# Nanobody mutations against a helix-hairpin-helix protein

The target is a helix-hairpin-helix protein from the Terrabacteria group.

Target sequence: MVRCGEAAVRILVGMGEKELPRTSRPAESALRAVGVTDLVELAKWTRADLAALHGVGPKAIRILGEALSAAGLAFSGE

Starting nanobody, numbered sequentially along the chain: EVQLLESGGGEVQPGGSLRLSCAASGSTVSGKILSWYRQAPGKQREWVSTIKPSGGTTYAESVKGRFTISRDNAKNTLYLQMSSLRAEDTAVYYCARFPGADSTDSGPLAYWGQGTLVTVKP

The two are predicted to dock like this:
Amino acid sequence: MVRCGEAAVRILVGMGEKELPRTSRPAESALRAVGVTDLVELAKWTRADLAALHGVGPKAIRILGEALSAAGLAFSGE
Amino acid sequence: EVQLLESGGGEVQPGGSLRLSCAASGSTVSGKILSWYRQAPGKQREWVSTIKPSGGTTYAESVKGRFTISRDNAKNTLYLQMSSLRAEDTAVYYCARFPGADSTDSGPLAYWGQGTLVTVKP
Repeated sequence: MVRCGEAAVRILVGMGEKELPRTSRPAESALRAVGVTDLVELAKWTRADLAALHGVGPKAIRILGEALSAAGLAFSGE
Repeated sequence: EVQLLESGGGEVQPGGSLRLSCAASGSTVSGKILSWYRQAPGKQREWVSTIKPSGGTTYAESVKGRFTISRDNAKNTLYLQMSSLRAEDTAVYYCARFPGADSTDSGPLAYWGQGTLVTVKP
């Protein structure tokens, strides 16, 4: 019995957390401080709200957006 | 100078409710990223909830459905409405205001209040 296939299907349709990509120490600290520890939590933020957070600059936002897209997610409102 | 003052803490039975307030001075709460944190005895401070400039709110999984963050711009005050309180919610609660992206940032990464104690009796 192949358990990996079932786990992969649940992840694809699922509610699971996905790890944030590496960005920068300031961006990582700022995100952690406001409870954004995975892509699911990140997807609850608009680009504009995220850009308002000190430490999260345009490069970090591009990296985060690419990671969201790769996981089948998007910033809130997109 | 930005100052934050928490209030509304106290003792409550399990299942009870409290509303915490965070009165701000020296800066508006409107348009800011504001958060609540808590620190239980012997534990690291943990994030509880955030309200964003858009008005959007997010919550730690442990408090979802029980706590509501809000703000009143006219009173320059942030709130945390807590319900269905449990013993594990016992902690000192802190509010924090984060500087904006355009801040000069010669000051701290966030402005913190002194905290207000919430005790949920077993």

All structures and binding outcomes here are computed predictions, not measurements.

## Candidate 1

Problem: Binder D105, in CDR3, only grazes target H54. What does D105P do to the starting design?

Solution: It ranks worse, so the starting design remains the current lead. P105 has no stable target contact, although binder P99 gains a backbone hydrogen bond with target H54. The contacts do not explain the decline; proline may restrict the loop unfavorably.

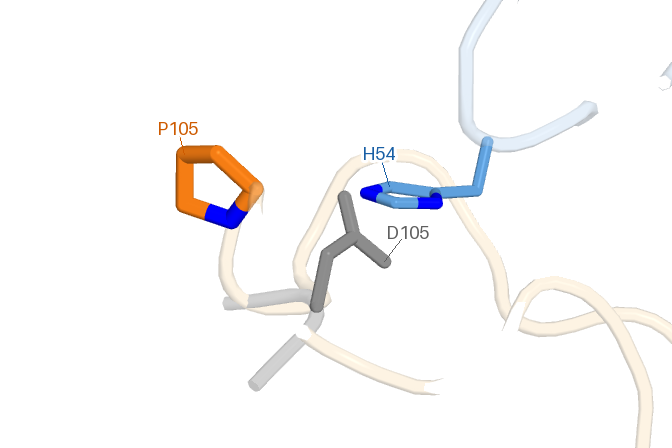
D105P near target H54, with the old binder overlaid on the new pose, the old side chain gray, the new one orange and target residues blue. In every panel, a dashed line is a polar contact in that particular model; the text goes by what most predictions agree on, which may be fewer bonds.

## Candidate 2

Problem: In the binder, K32 (CDR1) has no lasting target contact, T58 (CDR2) rests against target K44, and A101 (CDR3) brushes target A51, A52 and H54. How does K32S/T58N/A101G fare?

Solution: Predicted affinity decreases. Binder N58 and T50 gain hydrogen bonds to the backbone of target V34, but packing is lost between position 58 and target K44, and between binder P53 and target D49. The new bonds may not repay that loss, though no single mutation can be blamed.

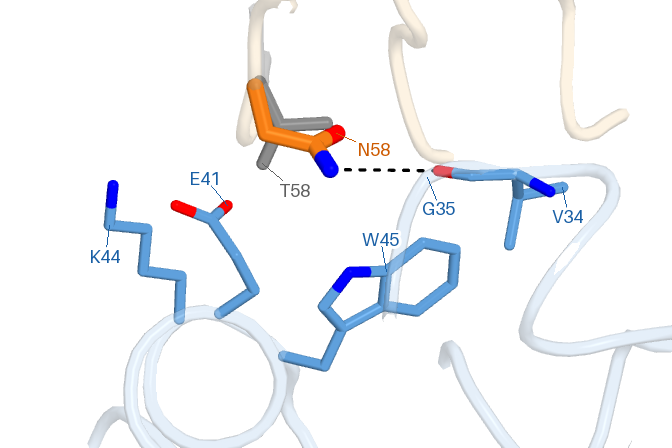
T58N with target V34, G35, E41, K44 and W45.

## Candidate 3

Problem: The ring of binder P53, in CDR2, lies against target D49. What follows from P53A?

Solution: The candidate ranks worse. Alanine only skims target D49 and A52, while binder I33 loses its packing with target W45, as does binder T58 with target K44. New backbone hydrogen bonds from binder P99 and G100 to target H54 do not compensate. Proline's rigidity probably helps position the surrounding residues.

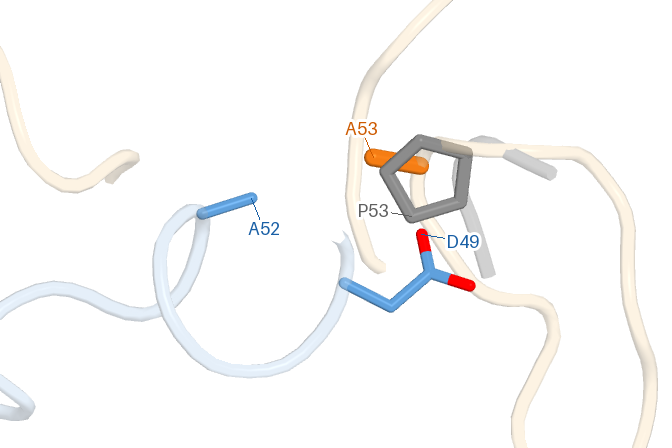
P53A beside target D49 and A52.

## Candidate 4

Problem: Binder I33 (CDR1) nestles against target W45, A52 and L53. In CDR3, F98 covers target A33, V34 and L53, G100 grazes target A52 and H54, and L109 has no consistent partner. How does I33D/F98L/G100E/L109N compare with the current lead?

Solution: It ranks far worse, and the complex cannot be modelled reliably. Placing a charged aspartate on a hydrophobic patch is a plausible cause, since it must shed water without a suitable partner, but the other mutations may contribute.

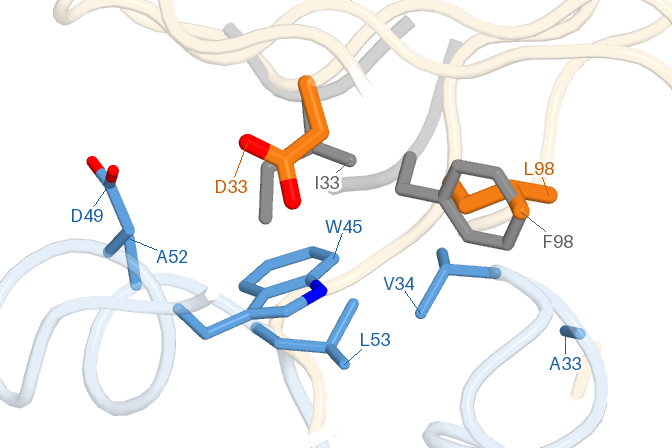
I33D/F98L overlaid on the earlier pose, with target A33, V34, W45, D49, A52 and L53.

## Candidate 5

Problem: Binder I33 touches target W45, A52 and L53, binder S54 (CDR2) hydrogen-bonds to target D49 through backbone and side chain, and binder P99 (CDR3) leans on target H54. What is the effect of I33L/S54A/P99E?

Solution: Predicted affinity decreases sharply. L33 keeps target W45 and L53 but loses A52, A54 retains only the backbone bond to D49, and E99 bonds backbone to backbone with H54. The missing serine hydroxyl and leucine's different branching may both matter, although their effects cannot be separated from that of P99E.

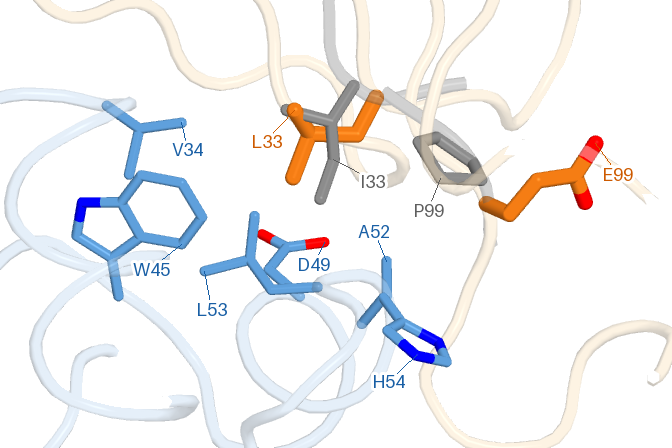
I33L/P99E with target V34, W45, D49, A52, L53 and H54.

## Candidate 6

Problem: Binder K52 (CDR2) lies along target W45 and D49 and hydrogen-bonds to the backbone of target K44. Binder G100 lightly touches target A52 and, like binder D105, target H54. Where does K52W/G100T/D105E rank?

Solution: This candidate ranks far worse, with no dependable binding geometry. A broad tryptophan ring may not fit where the slender lysine runs, though the CDR3 mutations could share responsibility.

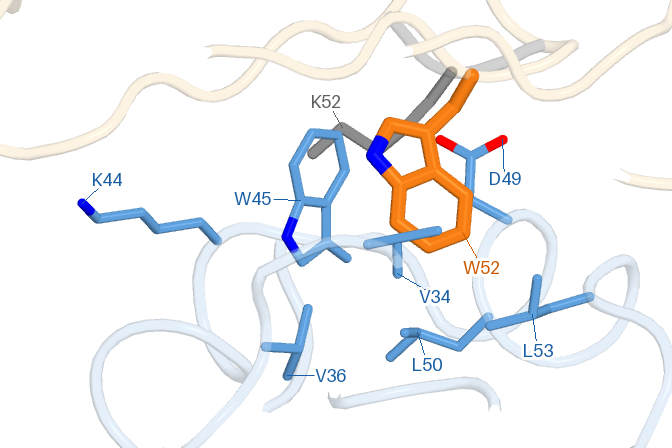
K52W among target V34, V36, K44, W45, D49, L50 and L53.

## Candidate 7

Problem: Binder P99 rests against target H54. What happens with P99G alone?

Solution: Predicted affinity increases, and this becomes the current lead. G99 forms a backbone-to-backbone hydrogen bond with H54, while binder L109 gains packing against H54 and framework Y37 against target A33. Removing the proline ring probably lets CDR3 settle more comfortably. The hydrogen bond is no guarantee by itself, as it also appears in candidates 1, 3 and 5.

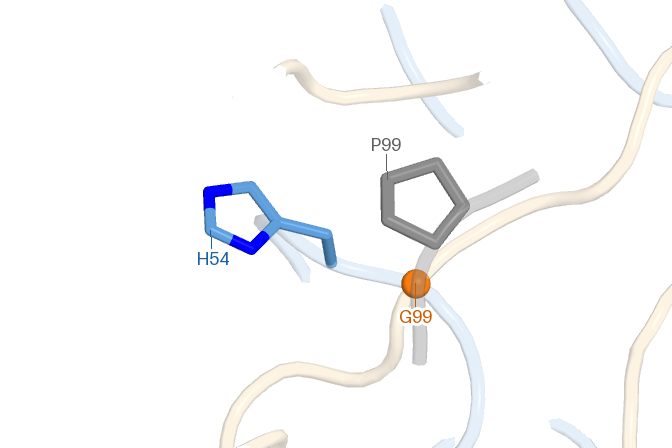
P99G next to target H54.

## Candidate 8

Problem: Binder S54 engages target D49 with both its hydroxyl and its backbone. How does S54H fare?

Solution: It ranks far worse than the current lead, and no trustworthy pose emerges. A small serine can offer its hydroxyl and backbone to the same carboxylate at close range, whereas a histidine ring is probably too bulky for that arrangement.

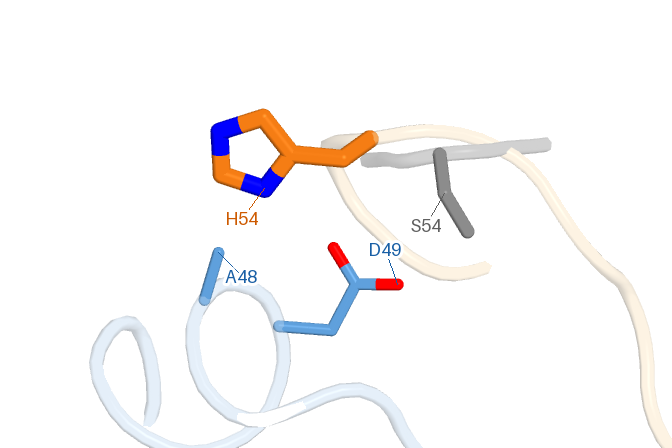
S54H beside target A48 and D49.

## Candidate 9

Problem: Binder F98 sits on target A33, V34 and L53, while S103 and T104, further along CDR3, make no persistent contact. What does F98M/S103D/T104V do?

Solution: It ranks better, and all three mutations enter the current lead. M98 packs only against target V34, D103 and V104 still lack steady partners, and binder L109 loses its packing with target H54. These contacts do not account for the gain. Flexible methionine or an altered loop shape may help, but neither is tested alone.

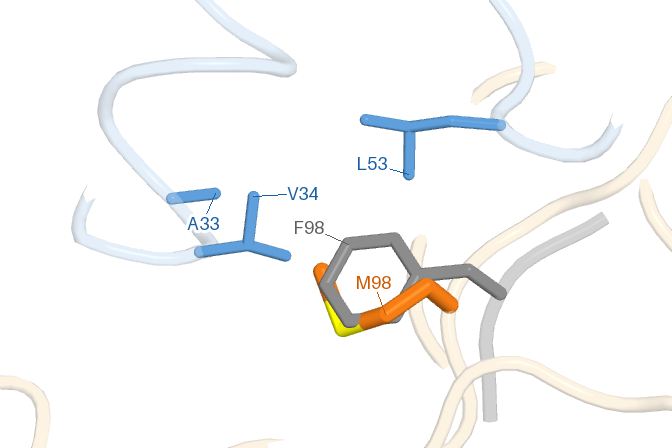
F98M with target A33, V34 and L53.

## Candidate 10

Problem: Binder P53 still lies against target D49. What is the result of P53H?

Solution: There is a large decrease in predicted affinity. H53 makes a backbone hydrogen bond to D49 and touches target A52, and binder P108 meets target S29 and A30. However, binder E61 now approaches the similarly charged target E41. That repulsion, or the loss of proline's rigidity as in P53A, may outweigh the added contacts.

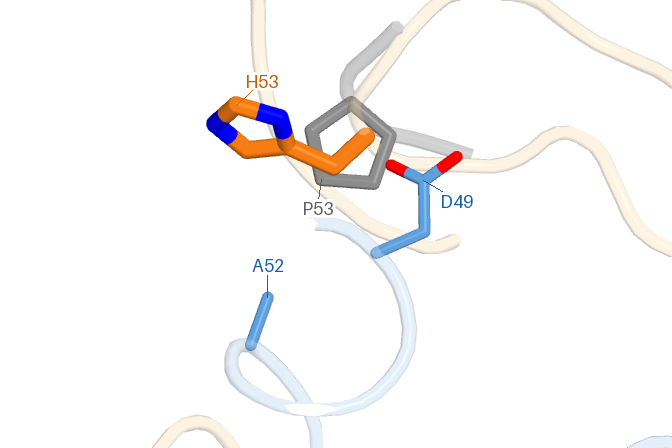
P53H near target D49 and A52.

## Candidate 11

Problem: Binder S35 (CDR1) just reaches target V34, while binder P53 presses on target D49 and binder S54 hydrogen-bonds to it. How does S35V/P53W/S54R compare?

Solution: It ranks far worse, and its placement on the target is uncertain. Arginine might seem a natural partner for aspartate, but two large side chains probably crowd this compact turn. The role of S35V is unresolved.

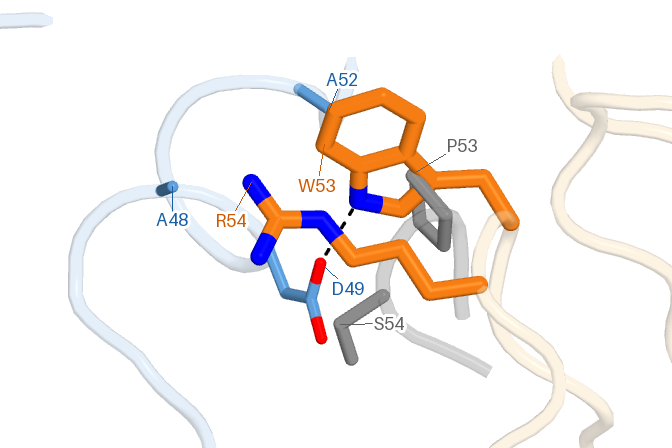
P53W/S54R with target A48, D49 and A52.

## Candidate 12

Problem: Binder K52 contacts target K44, W45 and D49, binder M98 touches target V34, and binder G99 bonds to the backbone of target H54. What follows from K52Y/M98K/G99Y?

Solution: Predicted affinity decreases greatly, and no convincing complex is found. As in candidate 6, an aromatic ring at 52 may fit poorly, and K98 brings charge to a hydrophobic surface. Any of the three mutations could be responsible.

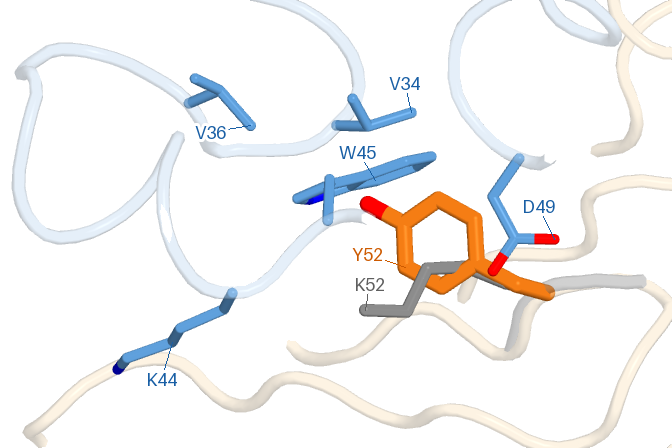
K52Y overlaid on the earlier pose, with target V34, V36, K44, W45 and D49.

## Candidate 13

Problem: Binder S54 hydrogen-bonds to target D49. In CDR3, G100, G107 and P108 all skim target H54, and G100 also brushes target A52. Where does S54R/G100Y/G107R/P108S rank?

Solution: The combination ranks far worse. R54 only grazes target T46 and D49, and binder I33, K52 and T58 lose packing with target A52, D49 and K44, respectively. Y100 settles on A52, while R107 and S108 remain marginal. Binder M98 gains contact with target A33, and binder S106 and L109 with target H54. Extra CDR3 contacts apparently cannot replace those around D49.

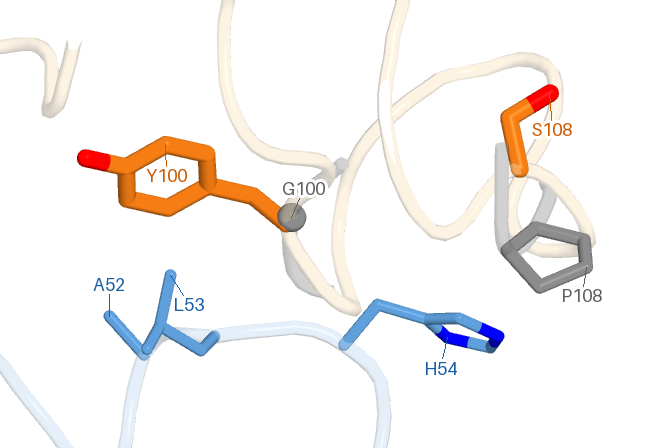
G100Y/P108S with target A52, L53 and H54.

## Candidate 14

Problem: Binder I33 meets target W45, A52 and L53, binder K52 runs past target W45 and D49 to bond with the K44 backbone, and binder M98 touches target V34. What does I33V/K52M/M98F do?

Solution: Predicted affinity decreases. The shorter V33 loses A52, and M52 keeps lysine's packing but not its hydrogen bond. F98 regains target A33 and L53, and binder T50 bonds to the V34 backbone. The losses at 33 and 52 are plausible causes, but so is the return to phenylalanine.

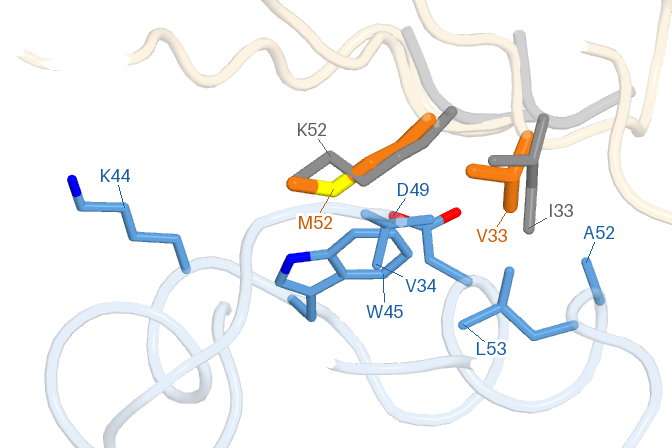
I33V/K52M among target V34, K44, W45, D49, A52 and L53.

## Candidate 15

Problem: Both the side chain and the backbone of binder S54 bond to target D49. How does S54G fare?

Solution: It ranks worse. Glycine keeps the backbone hydrogen bond but has no hydroxyl to offer. Because this single mutation adds no bulk, it suggests that the hydroxyl itself is useful, although extra flexibility may also carry a cost.

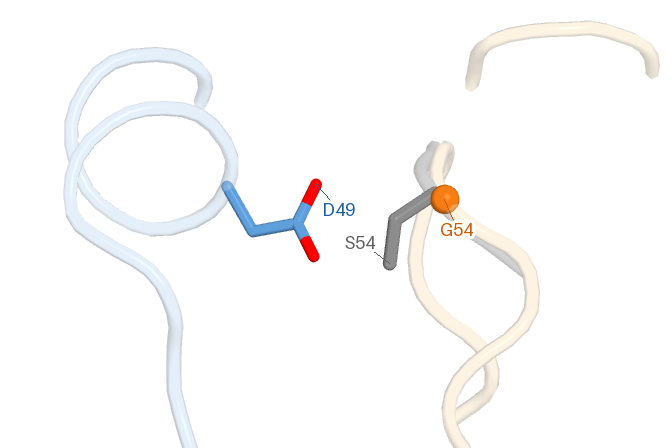
S54G beside target D49.

## Candidate 16

Problem: Binder I33 fits against target W45, A52 and L53. What is the effect of I33W?

Solution: Predicted affinity decreases steeply, leaving no reliable pose to inspect. Tryptophan is also largely hydrophobic, so the likely trouble is size and shape: this patch seems to have room for isoleucine but not for an indole ring.

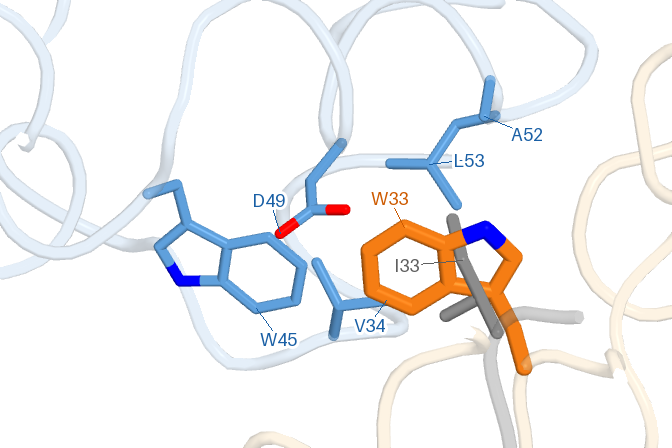
I33W with target V34, W45, D49, A52 and L53.

## Candidate 17

Problem: Binder K32 has no stable target contact, G99 bonds to the backbone of target H54, and binder G107 and P108 lightly touch that histidine. How does K32Y/G99H/G107N/P108N compare?

Solution: It ranks better and becomes the current lead. H99 keeps the backbone bond and adds packing against H54, while Y32, N107 and N108 have no steady partners. Binder L109 gains packing with target S29, and binder P53 loses it with target D49. Contact between the histidines may help, but the gain belongs to the four mutations together.

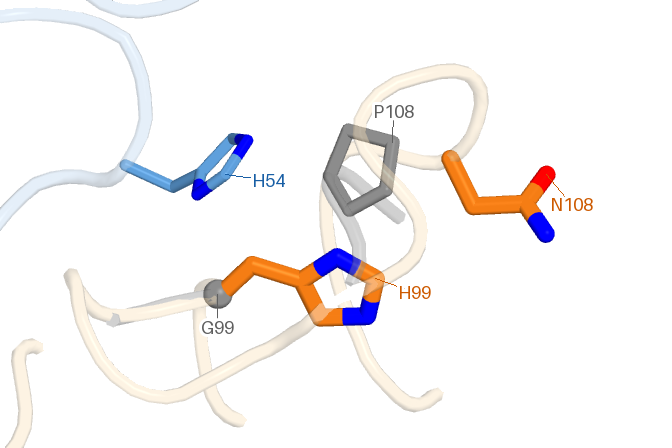
G99H/P108N near target H54.

## What this target wants from a binder

Candidate 17 is the best design overall and ranks far better than the start, with a confidently predicted interface. Relative to the start, it carries K32Y/F98M/P99H/S103D/T104V/G107N/P108N.

Final sequence: EVQLLESGGGEVQPGGSLRLSCAASGSTVSGYILSWYRQAPGKQREWVSTIKPSGGTTYAESVKGRFTISRDNAKNTLYLQMSSLRAEDTAVYYCARMHGADDVDSNNLAYWGQGTLVTVKP

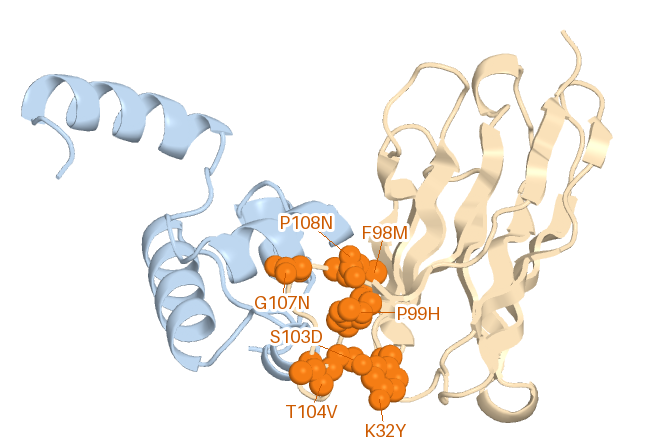
The final complex, with the target pale blue, the binder pale orange and side chains that differ from the start as orange spheres.

The predictions favor a medium-sized hydrophobic side chain at binder position 33, with isoleucine spanning target W45, A52 and L53. In CDR2, they favor a slender lysine at 52, which packs along target W45 and D49 and bonds to the K44 backbone, a proline at 53, probably for loop shape, and a small serine at 54 to hydrogen-bond with target D49. Binder Y37, W47, T50 and T58 add support against target A33 to G35, K44 and W45, though the first three are never varied.

CDR3 appears more adaptable. In the best model, binder M98 lies on target V34 and L53, H99 packs and bonds with target H54, and the backbones of binder G100 and D103 also bond to H54. Only replacing proline with glycine at 99 is shown to help in isolation.

The predictions argue against bulky residues at binder positions 33 and 52 to 54, against losing the S54 hydroxyl and, less certainly, against charge at 33 or 98. New contacts elsewhere do not rescue the candidates that disturb this core.